Q: What is the target?

A: A helix-turn-helix (HTH) domain-containing protein from Halobacteria. The site is mostly helical, with a neighbouring patch of strand and loop.

Q: The target sequence is: MPRERNEESGKYTERYPPDTFVTALEELSGAATTQEVADEVGCAYRTAFAKLSELEDAGEITSRTVGNAYLWHPVSAE

The starting antibody Fv is: VH: EVQLQQSGTVLARPGASVKMSCEASGYTFTSYSMHWLKKRPGQGLEWIGTIQLRTGSTSYNQRFKGKAKLTAVTSTSTAYMELSSLTNEDSAVYYCTRRDVIGGVLIGFGYWGQGTTLTVSS VL: DIQMTQTTSSLSASLGDRVTISCRASQDIHDILTWYQQKPDGTVKLLIYYADDLASGVPSRFSGSGSGTDYSLTISNLEQEDVANYFCQQQFSNPRTFGGGTKLEIK

In silico complex, binder last:
Amino acid sequence: MPRERNEESGKYTERYPPDTFVTALEELSGAATTQEVADEVGCAYRTAFAKLSELEDAGEITSRTVGNAYLWHPVSAE
Amino acid sequence: EVQLQQSGTVLARPGASVKMSCEASGYTFTSYSMHWLKKRPGQGLEWIGTIQLRTGSTSYNQRFKGKAKLTAVTSTSTAYMELSSLTNEDSAVYYCTRRDVIGGVLIGFGYWGQGTTLTVSS
Amino acid sequence: DIQMTQTTSSLSASLGDRVTISCRASQDIHDILTWYQQKPDGTVKLLIYYADDLASGVPSRFSGSGSGTDYSLTISNLEQEDVANYFCQQQFSNPRTFGGGTKLEIK
């Protein structure tokens, strides 16, 4: 069930298919900040952060800190 | 049920090294990173670092690089932290912790070990 | 490093009161903020995630609010079981950092 919020707040009411965030990284040439992924998917920053963190915990992607942001990329991007 | 069982209290002398453990159960060990925290009396918690358990990749708080070494043995679902060149400043309670998932969303630290107390004295 | 500041280190209130605990980040953390409760026995419970979402099994009298650099935890209808240390944490940037905590007592 989608969680309904005020559209002006930008909060999500949707669930995302499993490959959404991997696909977003591929569309962004394999490396992207949390904000860039959020913009590509059309979701809140914290949603992108949560989903990218899940992929990282599972070992599918990795990150490093650039300034005050994570830069996400596939594990095989060496 | 997710459980993180930490090894027992350690008494050590300055200059020594210690290795403490965190045995995980109730979930697929390699699906979640393990994090380590330090708590000294009268002070806030400090994040030491994390280990990604499928790949062995680590990330450390700069303050703990060279002090802490994070490893794991996936066949026994056990994470380890080694602390070297011990000083009195290393006397603390150390926690292993894992992020929780609610509604398919990875959130903050929802699962904590009971803590391992390290006392370093001359 | 991002500093997390809880300016109130201890707070005393009566049963049934509403209390608010503040947490300030030294820079924008994009709502990647968690509130924890540590009971006197040392156990830690996650209360609020991503600034304002209530964790499973946490009573609805707990709520989170804030954005940017300023965040708050509100406890309504205070109960004896709420005697604890409450601290915030940011996960926006490494190293992850914690507030110093606010100890809540019932008078």
């Amino acid at each position: 069930m989608p969680r309904e919020r005020n559209e002006e707040s930008g909060k999500y009411t949707e669930r995302y298919p499993p490959d959404t965030f991997v696909t977003a990284l591929e569309e962004l040439s394999g490396a992207a900040t949390t904000q860039e992924v959020a913009d590509e998917v059309g979701c809140a920053y914290r949603t992108a952060f949560a989903k990218l963190s899940e992929l990282e915990d599972a070992g599918e992607i990795t990150s490093r800190t650039v300034g005050n942001a994570y830069l996400w990329h596939p594990v095989s991007a060496e | 049920e997710v459980q993180l069982q930490q090894s027992g209290t350690v008494l050590a002398r300055p200059g020594a090294s210690v290795k403490m453990s965190c045995e995980a159960s109730g979930y697929t060990f390699t699906s979640y990173s393990m994090h380590w925290l330090k708590k000294r009396p009268g002070q806030g918690l400090e994040w030491i670092g994390t280990i990604q358990l499928r790949t062995g990749s680590t990330s450390y708080n700069q303050r703990f690089k060279g002090k802490a070494k994070l490893t794991a043995v996936t066949s026994t679902s056990t994470a380890y932290m080694e602390l070297s060149s011990l000083t009195n400043e290393d006397s603390a309670v150390y926690y292993c912790t894992r992020r929780d998932v609610i509604g398919g969303v990875l959130i903050g630290f929802g699962y904590w070990g009971q803590g391992t107390t390290l006392t370093v004295s001359s | 490093d991002i500093q997390m500041t809880q300016t109130t280190s201890s707070l005393s209130a009566s049963l049934g009161d509403r209390v608010t605990i503040s947490c300030r980040a030294s820079q924008d953390i994009h709502d990647i903020l968690t509130w924890y409760q540590q009971k006197p026995d040392g156990t830690v419970k996650l209360l609020i995630y991503y600034a304002d979402d209530l964790a499973s099994g946490v009573p609805s009298r707990f709520s989170g609010s804030g954005s940017g650099t300023d965040y708050s935890l509100t406890i309504s209808n205070l109960e004896q079981e709420d005697v604890a240390n409450y601290f915030c944490q940011q996960q926006f940037s490494n190293p992850r950092t914690f507030g110093g905590g606010t100890k809540l007592e019932i008078k």

How do they meet?

A: All structures and binding changes here are computed, not measured. Numbering is sequential along each chain; binder residues carry VH or VL, and the rest are the target's. VH covers the largely polar stretch from Lys51 to Gly59, while VL meets Tyr45, Arg46, Phe49, Ala50, Asn68 and Tyr70.

Q: In brief, what do VH Q52Y and VL I32Y do to binding?

A: A large predicted decline. VH Gln52 hydrogen-bonds to the backbone of Glu56 and Asp57, and VL Ile32 nestles against Tyr45, Arg46 and Phe49. Tyrosine may be too bulky at either spot, but the mutant cannot be placed reliably. The starting design stays.

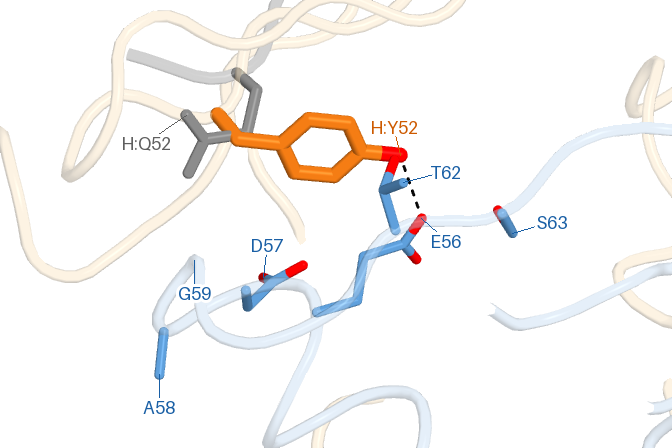
VH Q52Y near target Glu56 to Gly59, with the old side chain gray, the new one orange and target residues blue. Throughout, dashed lines are the polar contacts of just the one model drawn; only those that persist from model to model count as bonds in the text.

Q: VL Q91E with VL F92M: good idea or bad idea?

A: Good idea; predicted affinity rises, and both carry forward. VL Glu91 keeps the backbone hydrogen bond to Tyr70 and adds packing against Phe49. VL Met92 still lies on Tyr45, while VL Ser93 takes over contact with Asn68. The loop may fit better, though neither mutation can be credited alone.

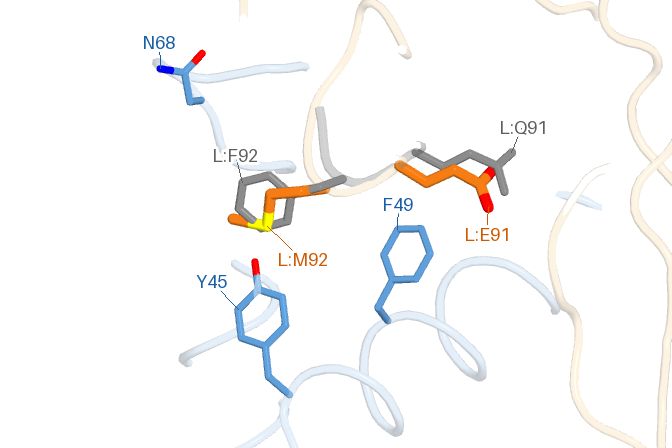
VL F92M and Q91E with target Tyr45, Phe49 and Asn68.

Q: After VH S31N and VL N94T, does the binder bind more or less avidly?

A: Far less avidly, the prediction says. VH position 31 only grazes the target either way. VL Thr94 touches Thr65 and Tyr70 but lacks asparagine's hydrogen bond to Tyr70, and VL Glu91 loses its own. Threonine's branching near the backbone may disturb the loop.

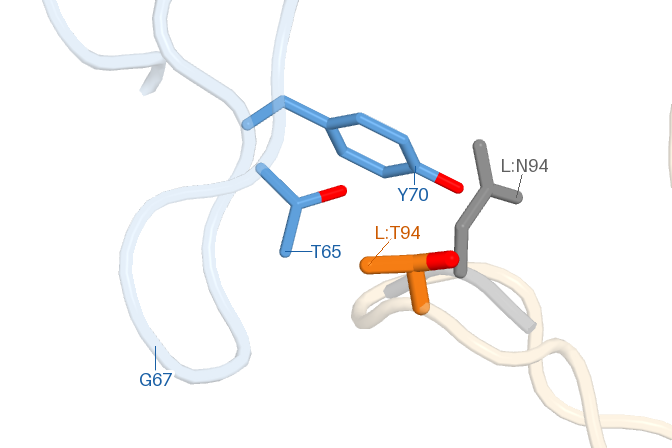
VL N94T with target Thr65, Gly67 and Tyr70.

Q: How would you sum up VH I102M with VL N94I?

A: A steep decline in modelled binding. VH Met102 gives up a faint contact with Ser9. VL Ile94 rests on Tyr70 without hydrogen bonding, and VL Gln27 loses Asn68, although VH gains contacts elsewhere. Isoleucine branches like threonine, so shape is again a suspect.

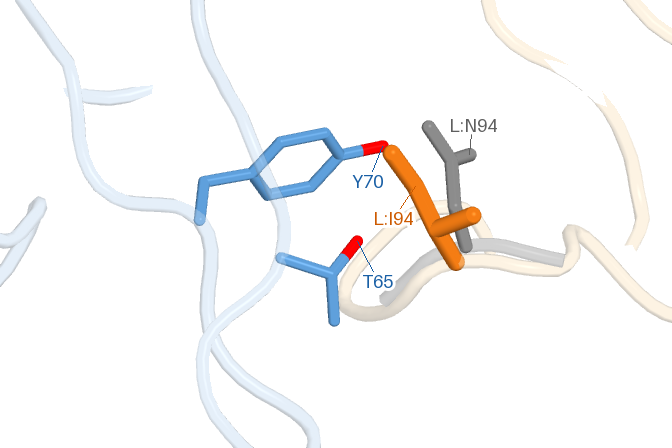
VL N94I with target Thr65 and Tyr70.

Q: Is VL Y50R with VL E91D a good idea?

A: Bad idea; predicted binding drops sharply. VL Tyr50 lies against Arg46, Phe49 and Ala50, where arginine might be repelled by Arg46, and the shorter VL Asp91 might miss Phe49. No dependable pose emerges to check either idea.

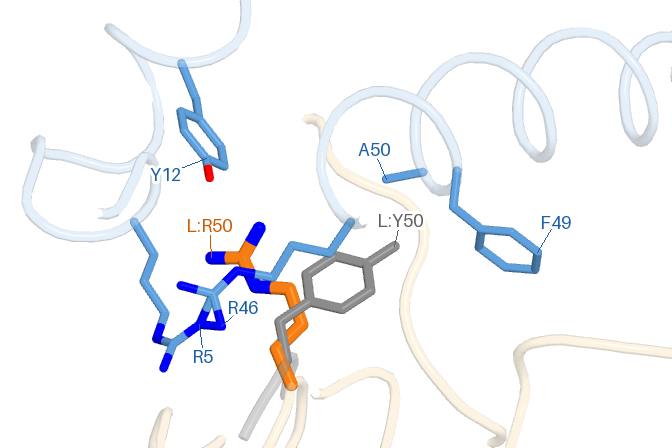
VL Y50R with target Arg46, Phe49 and Ala50.

Q: More avid or less with VH Q52N, VH V105G and VL H30Y?

A: More avid, as modelled, making this the best design so far. VH Asn52 bonds to the backbone of Glu56, where glutamine reached that of Asp57. VL Tyr30 packs on Tyr45 as histidine did. VH Gly105 surrenders valine's contact with Tyr12, but neighbouring VH Leu106 gains a backbone-to-backbone hydrogen bond with Ala50. Glycine may let the loop settle, though its contribution is not isolated.

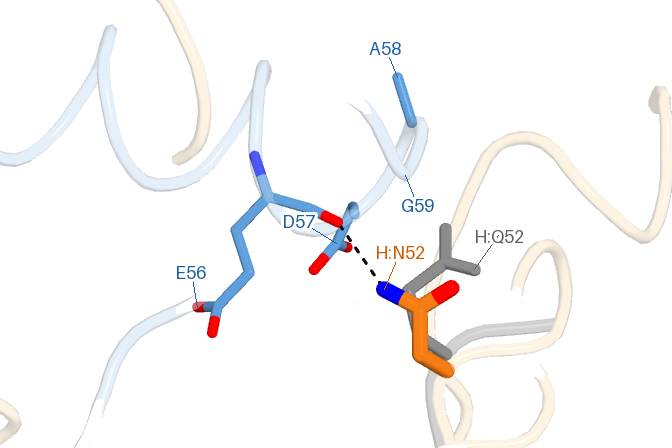
VH Q52N with target Glu56, Asp57, Ala58 and Gly59.

Q: What is the short verdict on VH T55A with VL Y50R?

A: A decline in predicted binding. VH Thr55 only brushes Gly59, so alanine loses little. VL Arg50 gives up tyrosine's packing on Phe49 and Ala50 and brings positive charge beside Arg46, whose salt bridge with VL Asp53 disappears. That mutation is the likelier cause.

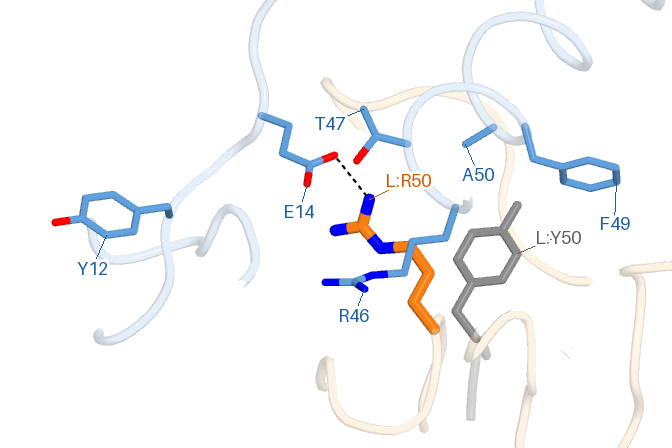
VL Y50R with target Tyr12, Arg46, Phe49 and Ala50.

Q: VH R54H and VL D52E: good or bad for binding?

A: Bad; computed binding falls a long way. VH His54 still covers Ala58 and Gly59, but VL Glu52 loses aspartate's salt bridge to Arg46. The pose shifts: VH gains contacts, while VL Asp53 leaves Arg46 and VL Tyr50 leaves Phe49 and Ala50. Keeping the charge apparently does not preserve the geometry.

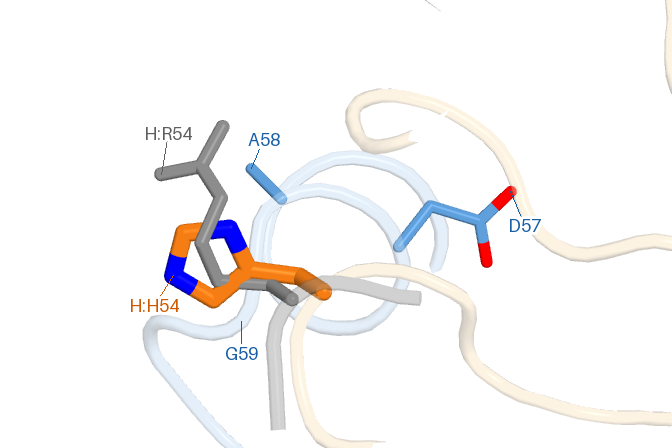
VH R54H with target Asp57, Ala58 and Gly59.

Q: Do VH L106Y and VL Y30V tighten or loosen binding?

A: They are predicted to loosen it greatly. VH Leu106 lies across Ser53, Glu54 and Asp57, whereas tyrosine sits on Phe49, Ala50 and Ser53. Hydrogen bonds from VH Arg99 to Ser53 and from the VH Ser33 backbone to Asp57 vanish, perhaps displaced by the ring. VL Val30 still touches Tyr45.

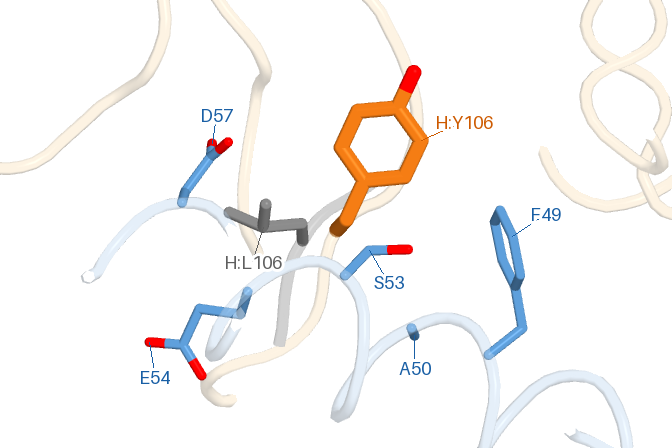
VH L106Y with target Phe49, Ala50, Ser53, Glu54 and Asp57.

Q: Briefly, what follows from VH G104I and VL M92Q?

A: A predicted improvement, and both are kept. VH Ile104 reaches Tyr12 and Ala50, good hydrophobic partners, where glycine merely skimmed Lys51. VL Gln92 retains packing on Tyr45, and its amide adds hydrogen bonds to Tyr45 and the Asn68 backbone. VL Arg96 replaces VL Glu91 in bonding to Tyr70. Either mutation, or both, could explain the gain.

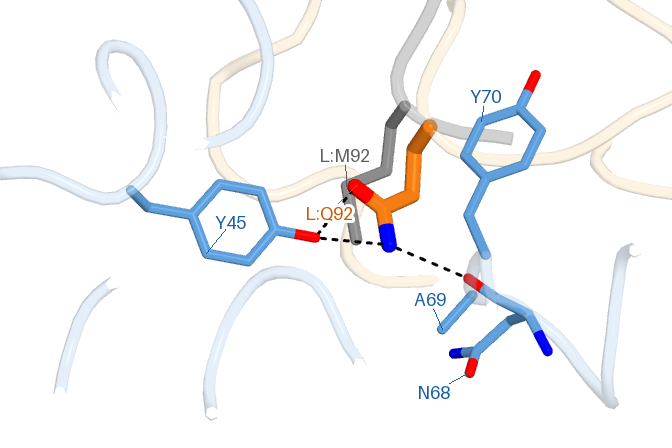
VL M92Q with target Tyr45, Asn68, Ala69 and Tyr70.

Q: Good idea or bad idea: VH S31Y with VL D28L?

A: Neither, really; predicted binding holds steady. Before and after, VH position 31 hardly reaches Asp57 and Ala58, and VL position 28 hardly reaches Asn68. Both seem peripheral, and neither mutation is kept.

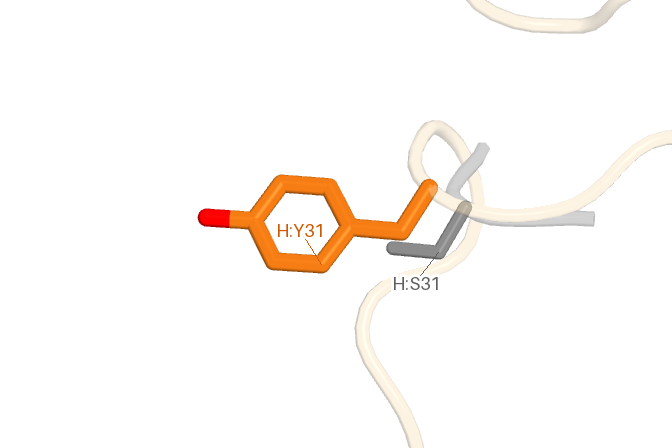
VH S31Y, with no target residue close enough to be drawn.

Q: After VH R54N and VH G105R, is binding more or less avid?

A: Much less avid in the prediction. VH Asn54 bonds to the Ala58 backbone but leaves Gly59. VH Arg105 forms a salt bridge with Glu8, yet sits near the like charge of Arg46. Its loop loses backbone hydrogen bonds from VH Gly103 to Lys51 and VH Leu106 to Ala50, which may outweigh the new contacts.

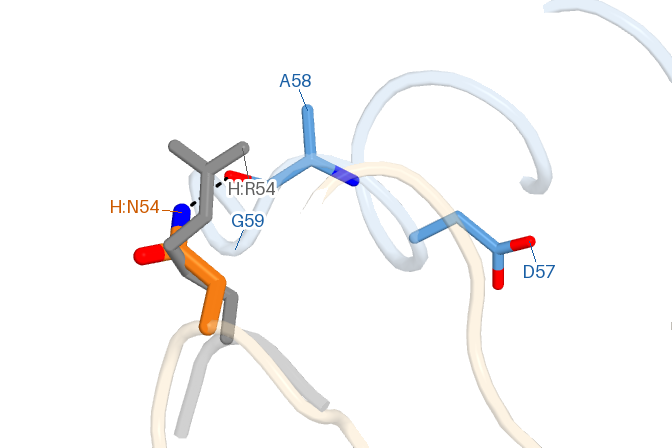
VH R54N with target Asp57, Ala58 and Gly59.

Q: Describe the consequence of VH R54Y and VH R99Y.

A: A large decline in expected binding. VH Arg54 rests on Ala58 and Gly59, and VH Arg99 hydrogen-bonds to Ser53. Removing two positive charges beside an acidic helix could be costly, but the mutant's placement is too uncertain to tell.

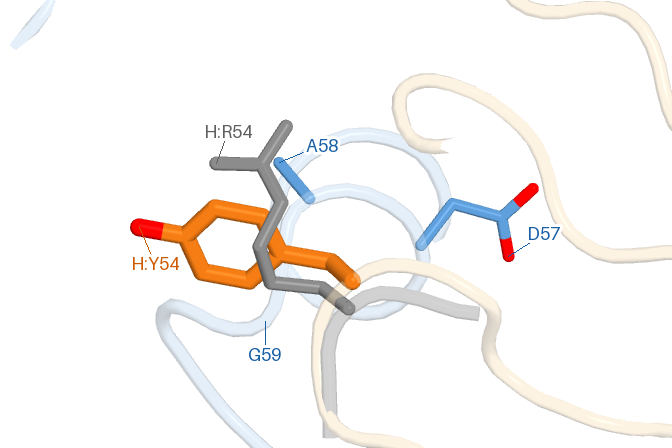
VH R54Y laid onto the earlier design's pose, with target Asp57, Ala58 and Gly59.

Q: Are VH R99Y, VH G105I and VL E91D a good combination?

A: A bad one; modelled binding drops steeply. They replace Ser53's partner, add bulk near Ala50, Lys51 and Glu54, and shorten the side chain on Phe49. Without a trustworthy pose, the blame cannot be divided.

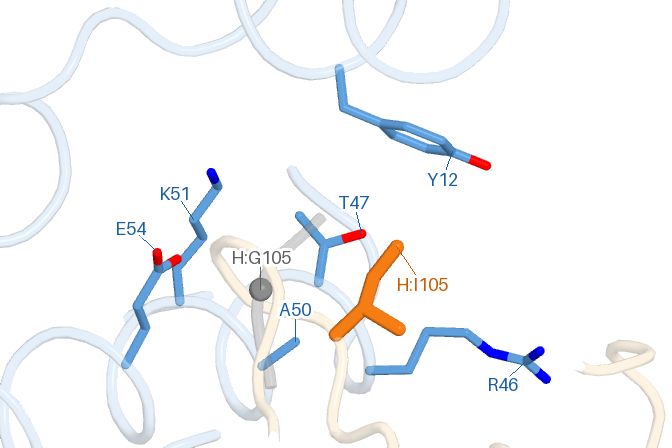
VH G105I laid onto the earlier design's pose, with target Arg46, Ala50, Lys51 and Glu54.

Q: With VL Q27N and VL D52N, is the grip stronger or weaker?

A: Apparently neither; predicted binding looks unchanged, and the best design so far stays. VL Asn27 touches Asn68 without glutamine's hydrogen bond, VL Asn52 turns the Arg46 salt bridge into a hydrogen bond, and VL Asn94 gains a backbone bond to Thr65. Given the earlier glutamate mutant, length may matter more than charge at VL position 52.

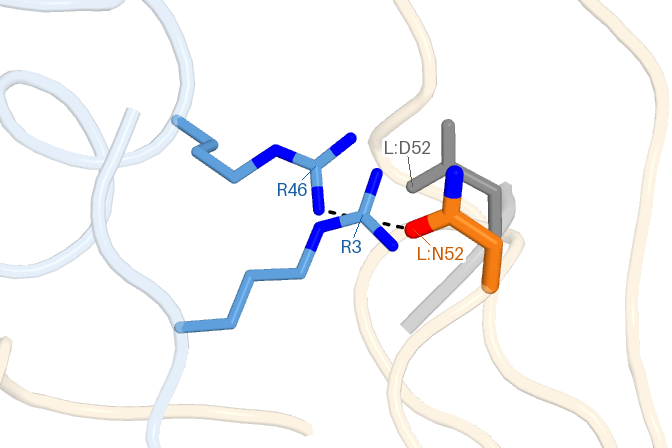
VL D52N with target Arg3 and Arg46.

Q: What effect do VL D28T and VL N94L have?

A: None to speak of in predicted binding, so neither is kept. VL Thr28 gains a backbone hydrogen bond to Asn68. VL Leu94 packs against Tyr70, which loses its bonds from VL Asn94 and VL Arg96. Those bonds seem dispensable here: leucine may fit better than threonine or isoleucine, or VL Thr28 may compensate.

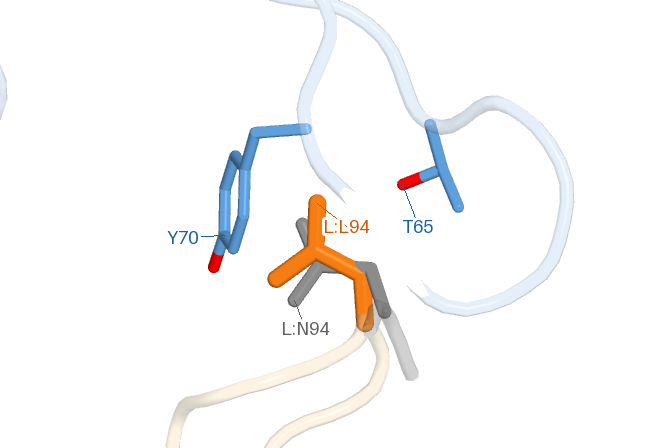
VL N94L with target Thr65 and Tyr70.

Q: VH R99Y with VH G103S: good idea or bad?

A: Bad idea; predicted binding falls heavily, with no reliable pose. In the best design so far, VH Arg99 bonds to Ser53 and the VH Gly103 backbone to Lys51. Every mutant containing VH R99Y fares this way, which implicates it, although it never appears alone.

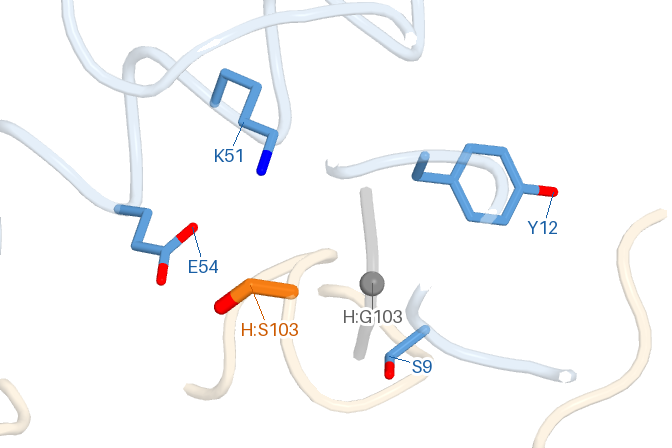
VH G103S laid onto the earlier design's pose, with target Ser9, Tyr12, Lys51 and Glu54.

Q: Which design is best overall?

A: The one carrying VH Q52N, G104I and V105G with VL H30Y, Q91E and F92Q. It is predicted to bind far better than the start, with a confidently modelled interface. Its sequence is: VH: EVQLQQSGTVLARPGASVKMSCEASGYTFTSYSMHWLKKRPGQGLEWIGTINLRTGSTSYNQRFKGKAKLTAVTSTSTAYMELSSLTNEDSAVYYCTRRDVIGIGLIGFGYWGQGTTLTVSS VL: DIQMTQTTSSLSASLGDRVTISCRASQDIYDILTWYQQKPDGTVKLLIYYADDLASGVPSRFSGSGSGTDYSLTISNLEQEDVANYFCQQEQSNPRTFGGGTKLEIK

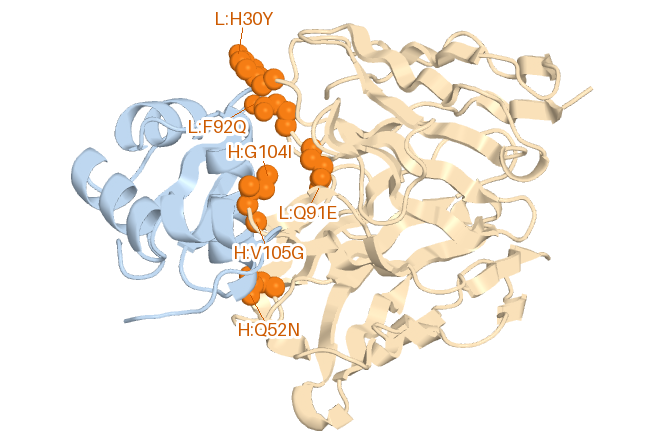
The final complex, with the target pale blue, the binder pale orange and side chains that differ from the start as orange spheres.

Q: What does this target want from a binder?

A: Around Tyr45, Arg46 and Phe49, the predictions favor packing from VL Tyr30, VL Ile32 and VL Tyr50, with aspartates at VL positions 31, 52 and 53 pairing with Arg46. Asparagine appears tolerable at VL position 52. Amides at VL positions 27, 92 and 94 suit Asn68, Tyr45 and Tyr70, since they can both pack and hydrogen-bond.

On the VH side, they favor Ser33 bonding to target Asp57, a compact Asn52 at the target backbone, Arg54 over target Ala58 and Gly59, and Arg99 at target Ser53. Aliphatic VH Ile104 and VH Leu106 supply packing, with glycines at VH positions 103 and 105 probably letting the backbone approach.

They disfavor positive charge near Arg46, tyrosine at VH positions 52, 99 or 106, glutamate at VL position 52, and threonine or isoleucine at VL position 94. Each preference is an inference, because every mutant changes several residues at once.